Substitutions in a nanobody designed against YjgF

The target is the putative translation initiation inhibitor YjgF.

Target sequence: MSNRAAIHTDKAPAAIGPYSQAIKAGNTIYLSGQIPLDPATMTLVDGGIEAQARRVFENMAAVCKAAGGSLGDMVKLNLYLTDLANFEAVNEAMKEFFDAPYPARAAIGISQLPKGSLLEAEGIMVLGD

Starting nanobody, numbered sequentially along its chain: QVQLQESGGGLVQAGGSLRLSCAASGNPFAIDALGWYRQAPGKEREFVAAIARVGTIKYADSVKGRFTISRDNAKNTVYLQMNSLKPEDTAVYYCASIWADYWGQGTQVTVSS

The predicted pose of the binder on its target:
């Protein structure tokens, strides 16, 4: 018997490919990476890292809501930046979207992201009993 | 290098049909998920439809039931069958990579009333 459920919402960019926006397994939800794509237009948001980080977390928040929770239920967050000089701007965005205790986190620099994004984020959310 | 070449645009009366084609070549990441965007004069580009190599499909709400996207993976060609066309479908239609920043040159679709 499968205990897996695919999570879907039109409030986050569509999963176009062999993946889901998130998979719920019991009370644990594994979120796919989010880039700063506007879910209605399927194009990157205008603006620099500040606007892109905000959009990424808005997209993640929409997926968390579809899974039955919120960003407050995130326990792990992986951040992928094309330029680690943007780290402080991402920290400022996180303070807007998360409250303490913050999720466990990794932040790494990588060579490129889809659509030329400056940031991608993925993570794990756990719902309470 | 990535190339996206549209064809099949033209003039059609309302209620008619057109079929657009997009022949794609280039790196596998860029051509794995392909789709159509359109831009009417004075408006921002808007998403129309997309299809992944594995067959996953997404449509914009404004075209659901009227447009059908498909692809021939052997030819790396994506098709947009546009039925029941309306004057508001008038636009330049662009083939685009969904996950990379590559766009075709566009093909004009004009729907007269």
């Amino acid at each position: 018997m499968s205990n897996r459920a695919a999570i879907h919402t039109d409030k986050a960019p569509a999963a176009i490919g062999p993946y889901s926006q998130a998979i719920k397994a019991g009370n644990t939800i594994y979120l796919s990476g989010q880039i700063p794509l506007d879910p209605a237009t399927m194009t990157l948001v205008d603006g620099g890292i500040e606007a892109q980080a905000r959009r990424v977390f808005e997209n993640m928040a929409a997926v968390c809501k579809a899974a039955g929770g919120s960003l407050g239920d995130m326990v792990k967050l992986n951040l992928y930046l094309t330029d680690l000089a943007n780290f402080e701007a991402v920290n400022e965005a996180m303070k807007e979207f998360f409250d303490a205790p913050y999720p466990a986190r990794a932040a790494i620099g990588i060579s490129q992201l889809p659509k030329g994004s400056l940031l991608e984020a993925e993570g794990i959310m756990v719902l309470g009993d | 290098q990535v190339q996206l070449q549209e064809s099949g645009g033209g003039l059609v009366q309302a209620g008619g049909s057109l079929r657009l084609s997009c022949a794609a070549s280039g790196n596998p990441f860029a051509i794995d998920a392909l789709g159509w965007y359109r831009q009417a004069p004075g408006k921002e580009r808007e998403f129309v439809a997309a299809i992944a190599r594995v067959g996953t499909i997404k449509y914009a709400d404004s075209v659901k039931g009227r447009f059908t996207i498909s692809r021939d993976n052997a030819k790396n060609t994506v098709y947009l069958q546009m039925n029941s066309l309306k004057p508001e479908d008038t636009a330049v239609y662009y083939c685009a990579s969904i996950w990379a920043d590559y766009w075709g040159q566009g093909t004009q679709v004009t729907v007269s009333s």

Every structure and effect here comes from computational prediction rather than measurement.

1. Q: In the binder's CDR2, V54 rests on target G17 and P18, and K58 on target A14 and I16. Is predicted binding preserved, improved, or reduced following V to D at position 54 and K to H at position 58? A: Improved, and this variant becomes the parent sequence. Both new residues keep their predecessors' partners, so the contacts do not explain the gain.

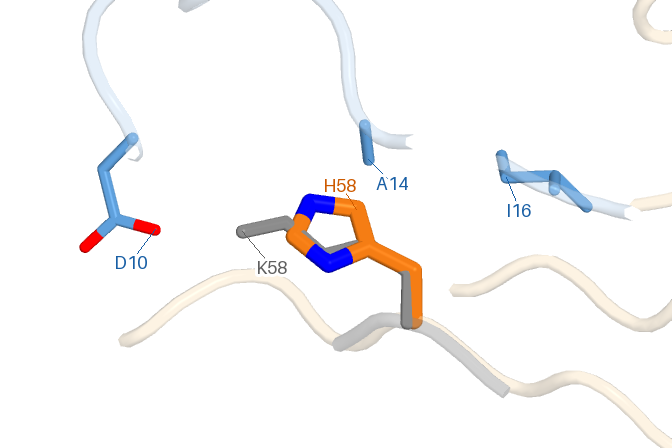
K to H at position 58 beside target D10, A14 and I16, with the old side chain gray, the new one orange and target residues blue. The close-ups each come from a single predicted structure, whose polar contacts are dashed; the discussion ignores those that don't recur across predictions.

2. Q: Binder P28 (CDR1) has no stable partner, T56 (CDR2) touches target I16 and hydrogen-bonds to the G17 backbone, and I98 (CDR3) makes only a backbone hydrogen bond to target K115. May I ask whether P to S at position 28, T to S at 56 and I to F at 98 are bad news for predicted binding? A: No, good news, and all are carried forward. S28 stays free and S56 keeps the same contacts, but F98 now lies against target I16, L37, M42 and K115. Binder D101 gains a salt bridge to K115 and H58 reaches target M42, although W99 leaves I16. The aromatic ring probably fills a hydrophobic patch that isoleucine misses.

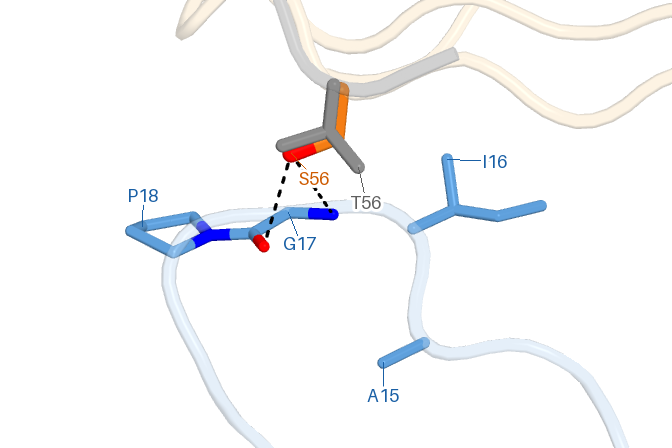
T to S at position 56, with target A15, I16, G17 and P18.

3. Q: Binder D54 touches target G17 and P18, F98 covers the hydrophobic patch, and D101 (CDR3) pairs with target K115. Do D to A at position 54, F to I at 98 and D to G at 101 give better predicted affinity than the parent sequence has? A: No, poorer affinity. A54 keeps only P18, I98 keeps only its backbone bond, and glycine cannot form the salt bridge. Binder W99 gains contact with target I16 and L37, apparently too little to compensate.

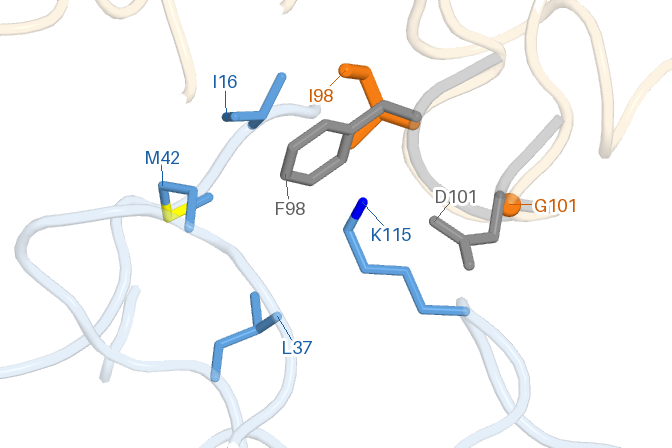
F to I at position 98 and D to G at 101, with target I16, L37, M42 and K115.

4. Q: Binder A52 (CDR2) sits against target I16, while W99 (CDR3) touches target I35 and P114 and shares a backbone hydrogen bond with K115. Might A to R at position 52 and W to Y at 99 make a weaker binder? A: Yes, a much weaker one is predicted. The model cannot place this variant reliably, so its contacts are unknown. A long, charged arginine may not fit where alanine meets I16.

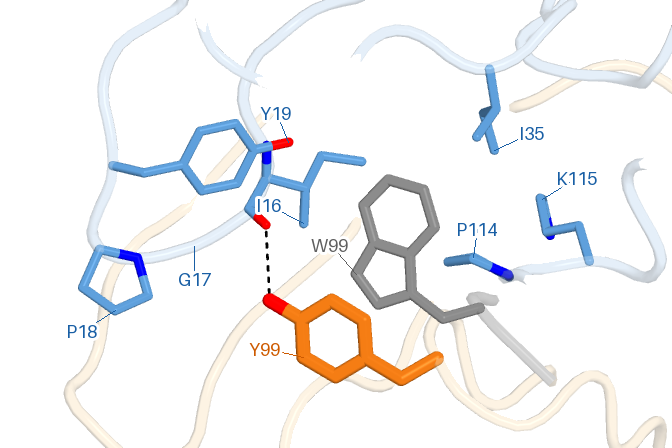
W to Y at position 99, with target residues including I16, I35, P114 and K115.

5. Q: Binder D54 and S56 lie along target I16 to P18, with S56 bonded to the G17 backbone, and F98 occupies the patch. Is predicted binding preserved, improved, or reduced following D to T at position 54, S to D at 56 and F to Y at 98? A: Greatly reduced. T54 touches only P18, and D56 loses the G17 bond, plausibly because aspartate has no hydroxyl to donate it. Y98 bonds to the target A14 backbone but no longer rests on L37 or K115, and the binder's D101 salt bridge disappears.

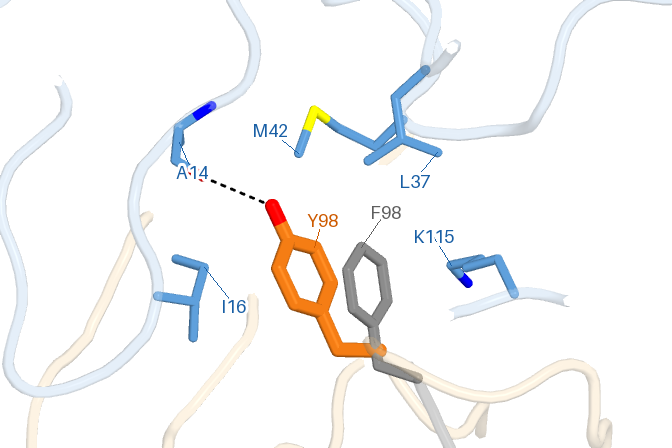
F to Y at position 98, with target A14, I16, L37, M42 and K115.

6. Q: Binder D54 again starts on target G17 and P18, S56 on I16 and G17, and F98 on the patch. Are D to K at position 54, S to K at 56 and F to L at 98 bad news for predicted binding? A: Yes, very bad news. K56 hydrogen-bonds to the backbone of target A15, G17 and Y19, but K54 finds no lasting partner. L98 covers only I16 of the patch, and the salt bridge goes. Extra hydrogen bonds seem a poor exchange for these losses.

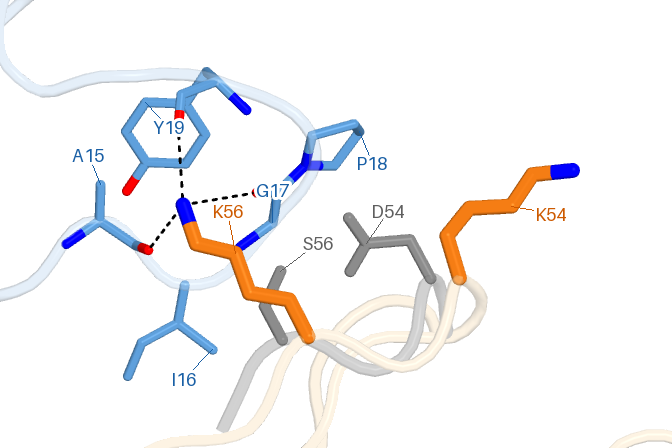
S to K at position 56 and D to K at 54, with target A15 through Y19.

7. Q: Binder A52, H58 and F98 all touch target I16, and the latter two also reach M42. Do A to T at position 52, H to K at 58 and F to V at 98 give better predicted affinity? A: No, far poorer affinity. T52 stays on I16, but K58 loses M42 and V98 leaves the patch. Binder D54 also comes off target G17 and P18, suggesting that a branched residue at 52 displaces CDR2.

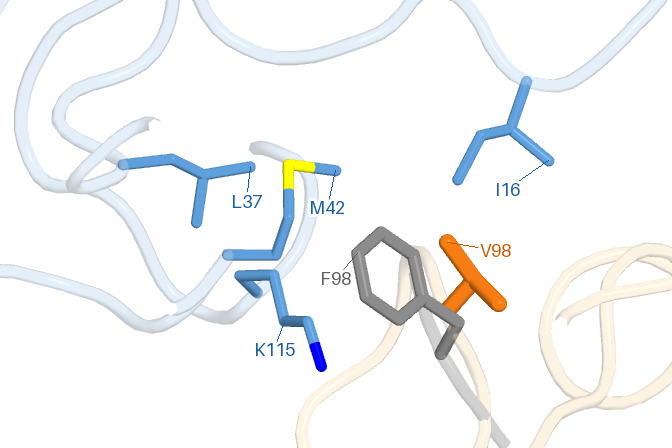
F to V at position 98, with target I16, L37, M42 and K115.

8. Q: With binder A52 on target I16 and F98 across the patch, could you tell me if A to V at position 52 and F to V at 98 make a weaker binder? A: Yes, far weaker by prediction. Both valines touch I16, but V98 misses target L37 and M42. Binder D54 again loses its partners, and binder E44 approaches the like-charged target D38. Keeping H58 does not rescue the design, though crowding at 52 and lost bulk at 98 cannot be separated.

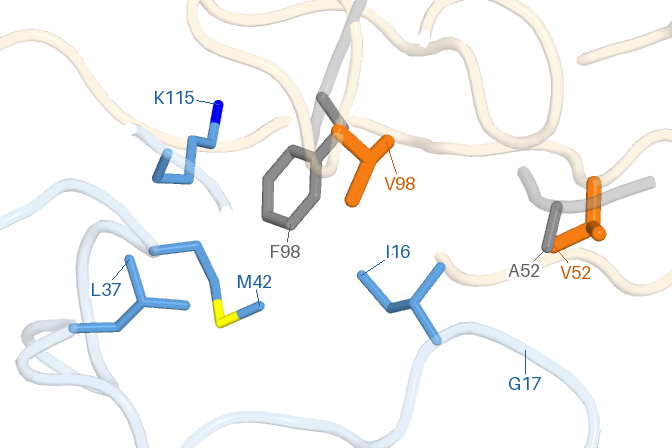
F to V at position 98 and A to V at 52, with target I16, G17, L37, M42 and K115.

9. Q: Binder A50 (CDR2) touches target I16, and S56 touches I16 and bonds to the G17 backbone. Is predicted binding preserved, improved, or reduced following A to I at position 50 and S to T at 56? A: Improved, giving a new parent sequence. I50 rests on I16, while T56 gives up I16 but keeps the G17 bond. Binder W99 trades target I35 for I16. The larger hydrophobic residue at 50 probably encloses I16 more snugly, though neither substitution is tested alone.

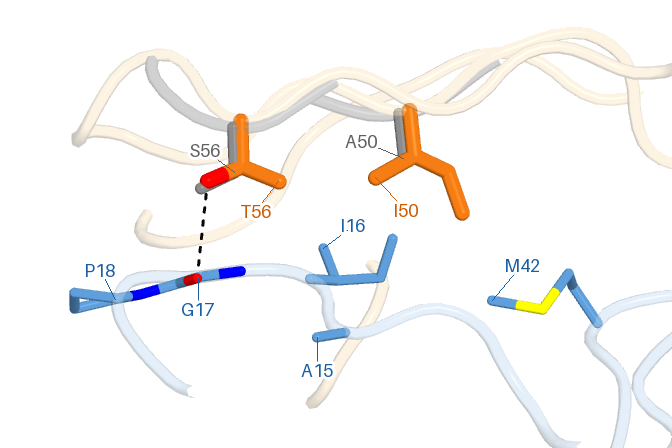
S to T at position 56 and A to I at 50, with target A15 through P18 and M42.

10. Q: Binder T56 bonds to target G17, H58 touches A14, I16 and M42, and W99 rests on I16 and P114. May I ask whether T to S at position 56, H to K at 58 and W to Y at 99 are bad news for predicted binding? A: Yes, bad news. S56 keeps the G17 bond and touches I16, but K58 retains only A14. Y99 keeps P114 and bonds to the I16 backbone instead of resting on that residue, and binder F98 also loses I16. Thinner coverage of I16 is the likely cost. Since this variant still docks with Y99, arginine looks the likelier problem in variant 4.

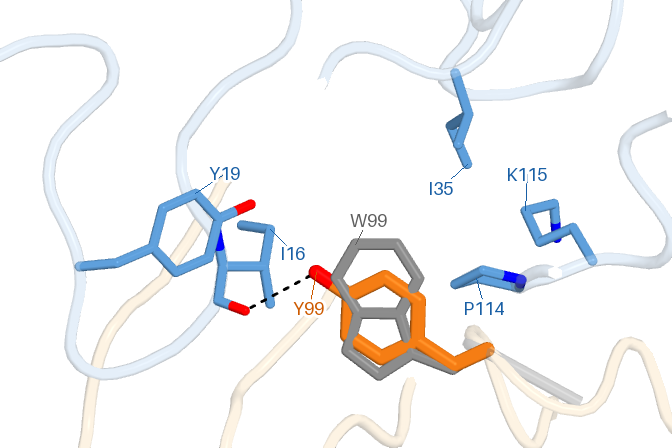
W to Y at position 99, with target I16, Y19, I35, P114 and K115.

11. Q: Binder T56 holds the target G17 backbone, and H58 spans A14, I16 and M42. Do T to L at position 56 and H to K at 58 give better predicted affinity? A: No, much poorer affinity. L56 touches I16 but has no hydroxyl for G17, K58 keeps only A14, and binder D54 slips off target P18. The milder decline in variant 10, which has K58 alongside serine at 56, suggests that the hydroxyl matters.

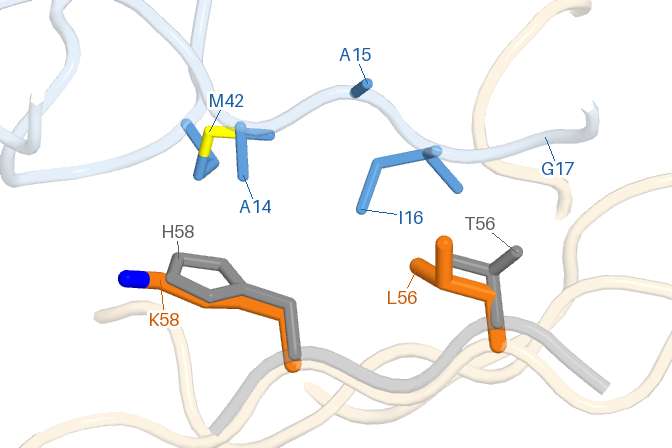
T to L at position 56 and H to K at 58, with target A14 through G17 and M42.

12. Q: Binder D54 lies on target G17 and P18, and F98 on I16, L37, M42 and K115. Might D to E at position 54 and F to S at 98 make a weaker binder? A: Yes, a far weaker one is expected. E54 keeps both partners, whereas S98 retains only the backbone bond, and binder D101 loses K115. Small, polar serine probably leaves the patch uncovered, and the ring may also help position the salt bridge.

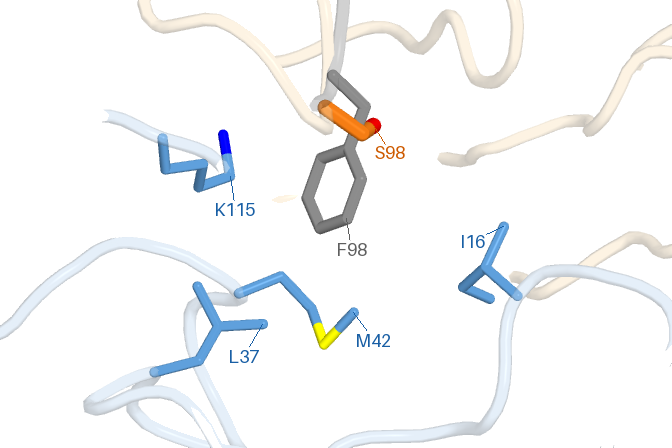
F to S at position 98, with target I16, L37, M42 and K115.

13. Q: In CDR1, binder F29 rests on target P114 and A33 only grazes I16, while H58 touches A14, I16 and M42. Is predicted binding preserved, improved, or reduced following F to M at position 29, A to P at 33 and H to T at 58? A: Sharply reduced. No dependable complex emerges, so contacts offer no explanation. Proline could distort the backbone, and the other substitutions each remove a ring from the interface.

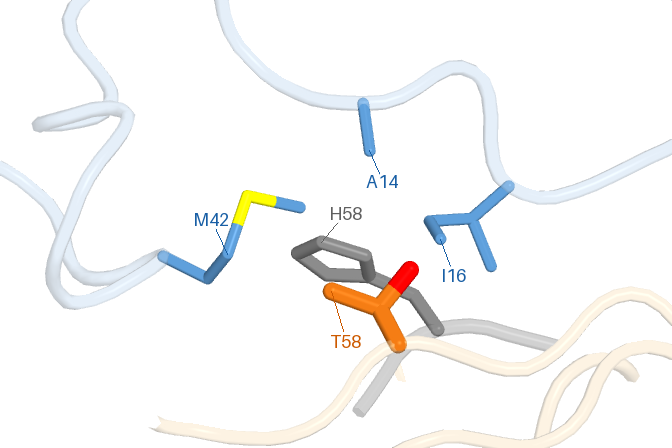
H to T at position 58, with target A14, I16 and M42.

14. Q: Binder I50 sits on target I16, and F98 on the patch that includes it. Are I to R at position 50 and F to M at 98 bad news for predicted binding? A: Yes, very bad news, and the binder's placement becomes uncertain. Burying a charge against I16 would be costly, and flexible methionine may be a poor replacement for the ring.

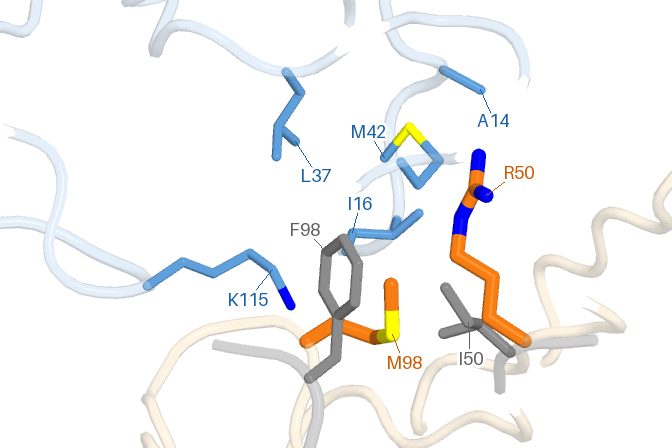
F to M at position 98 and I to R at 50, with target A14, I16, L37, M42 and K115.

15. Q: Binder T56 bonds to target G17, and W99 rests on I16 and P114. Do T to V at position 56 and W to D at 99 give better predicted affinity? A: No, far poorer affinity, with no trustworthy arrangement to inspect. Valine resembles threonine without its hydroxyl, and aspartate puts a small, charged group where a large ring meets nonpolar residues. Either could be responsible.

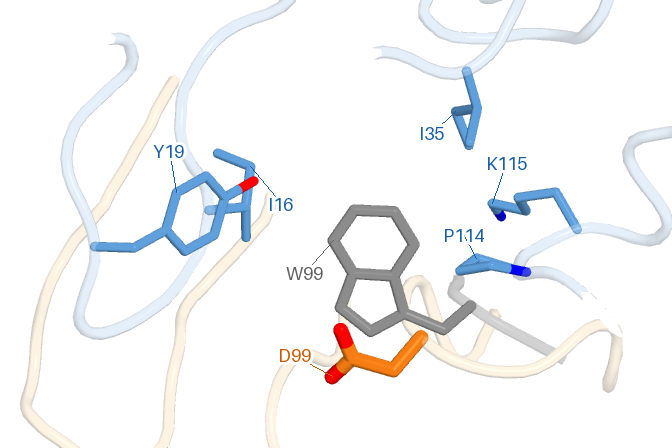
W to D at position 99, with target I16, Y19, I35, P114 and K115.

The best design is variant 9, which has a confidently modelled interface and far better predicted binding than the start. It carries P to S at position 28, A to I at 50, V to D at 54, K to H at 58 and I to F at 98, with threonine restored at 56.

Final sequence: QVQLQESGGGLVQAGGSLRLSCAASGNSFAIDALGWYRQAPGKEREFVAIIARDGTIHYADSVKGRFTISRDNAKNTVYLQMNSLKPEDTAVYYCASFWADYWGQGTQVTVSS

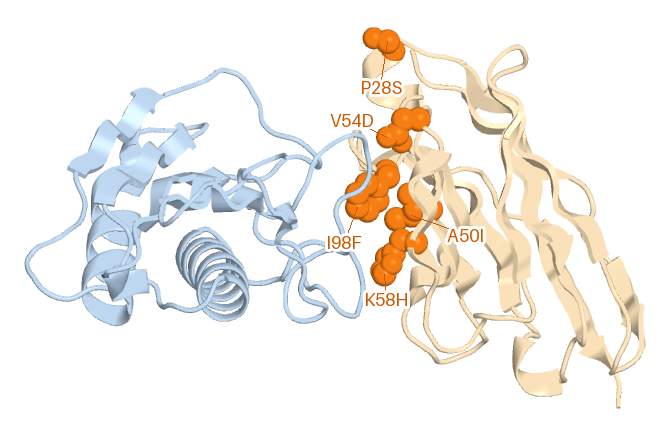
The whole final complex, with the target pale blue, the binder pale orange and side chains that differ from the start as orange spheres.

The predictions favor a binder that surrounds target I16, using hydrophobic I50, small A52 and the rings of H58, F98 and W99. Binder F98 also covers target L37 and M42, and both it and W99 bond through their backbones to target K115, which pairs with the acidic binder D101. Along target G17 and P18, the favored binder residues are aspartate at 54 and threonine or serine at 56. Binder F29 on target P114, Y37 on M42 and T43, and F47 on M42 complete the interface.

The predictions disfavor arginine at binder position 50, larger residues at 52, loss of the hydroxyl at 56, and replacement of H58, F98, W99 or D101. Because substitutions always come in groups, each preference is an inference, best supported for phenylalanine at 98.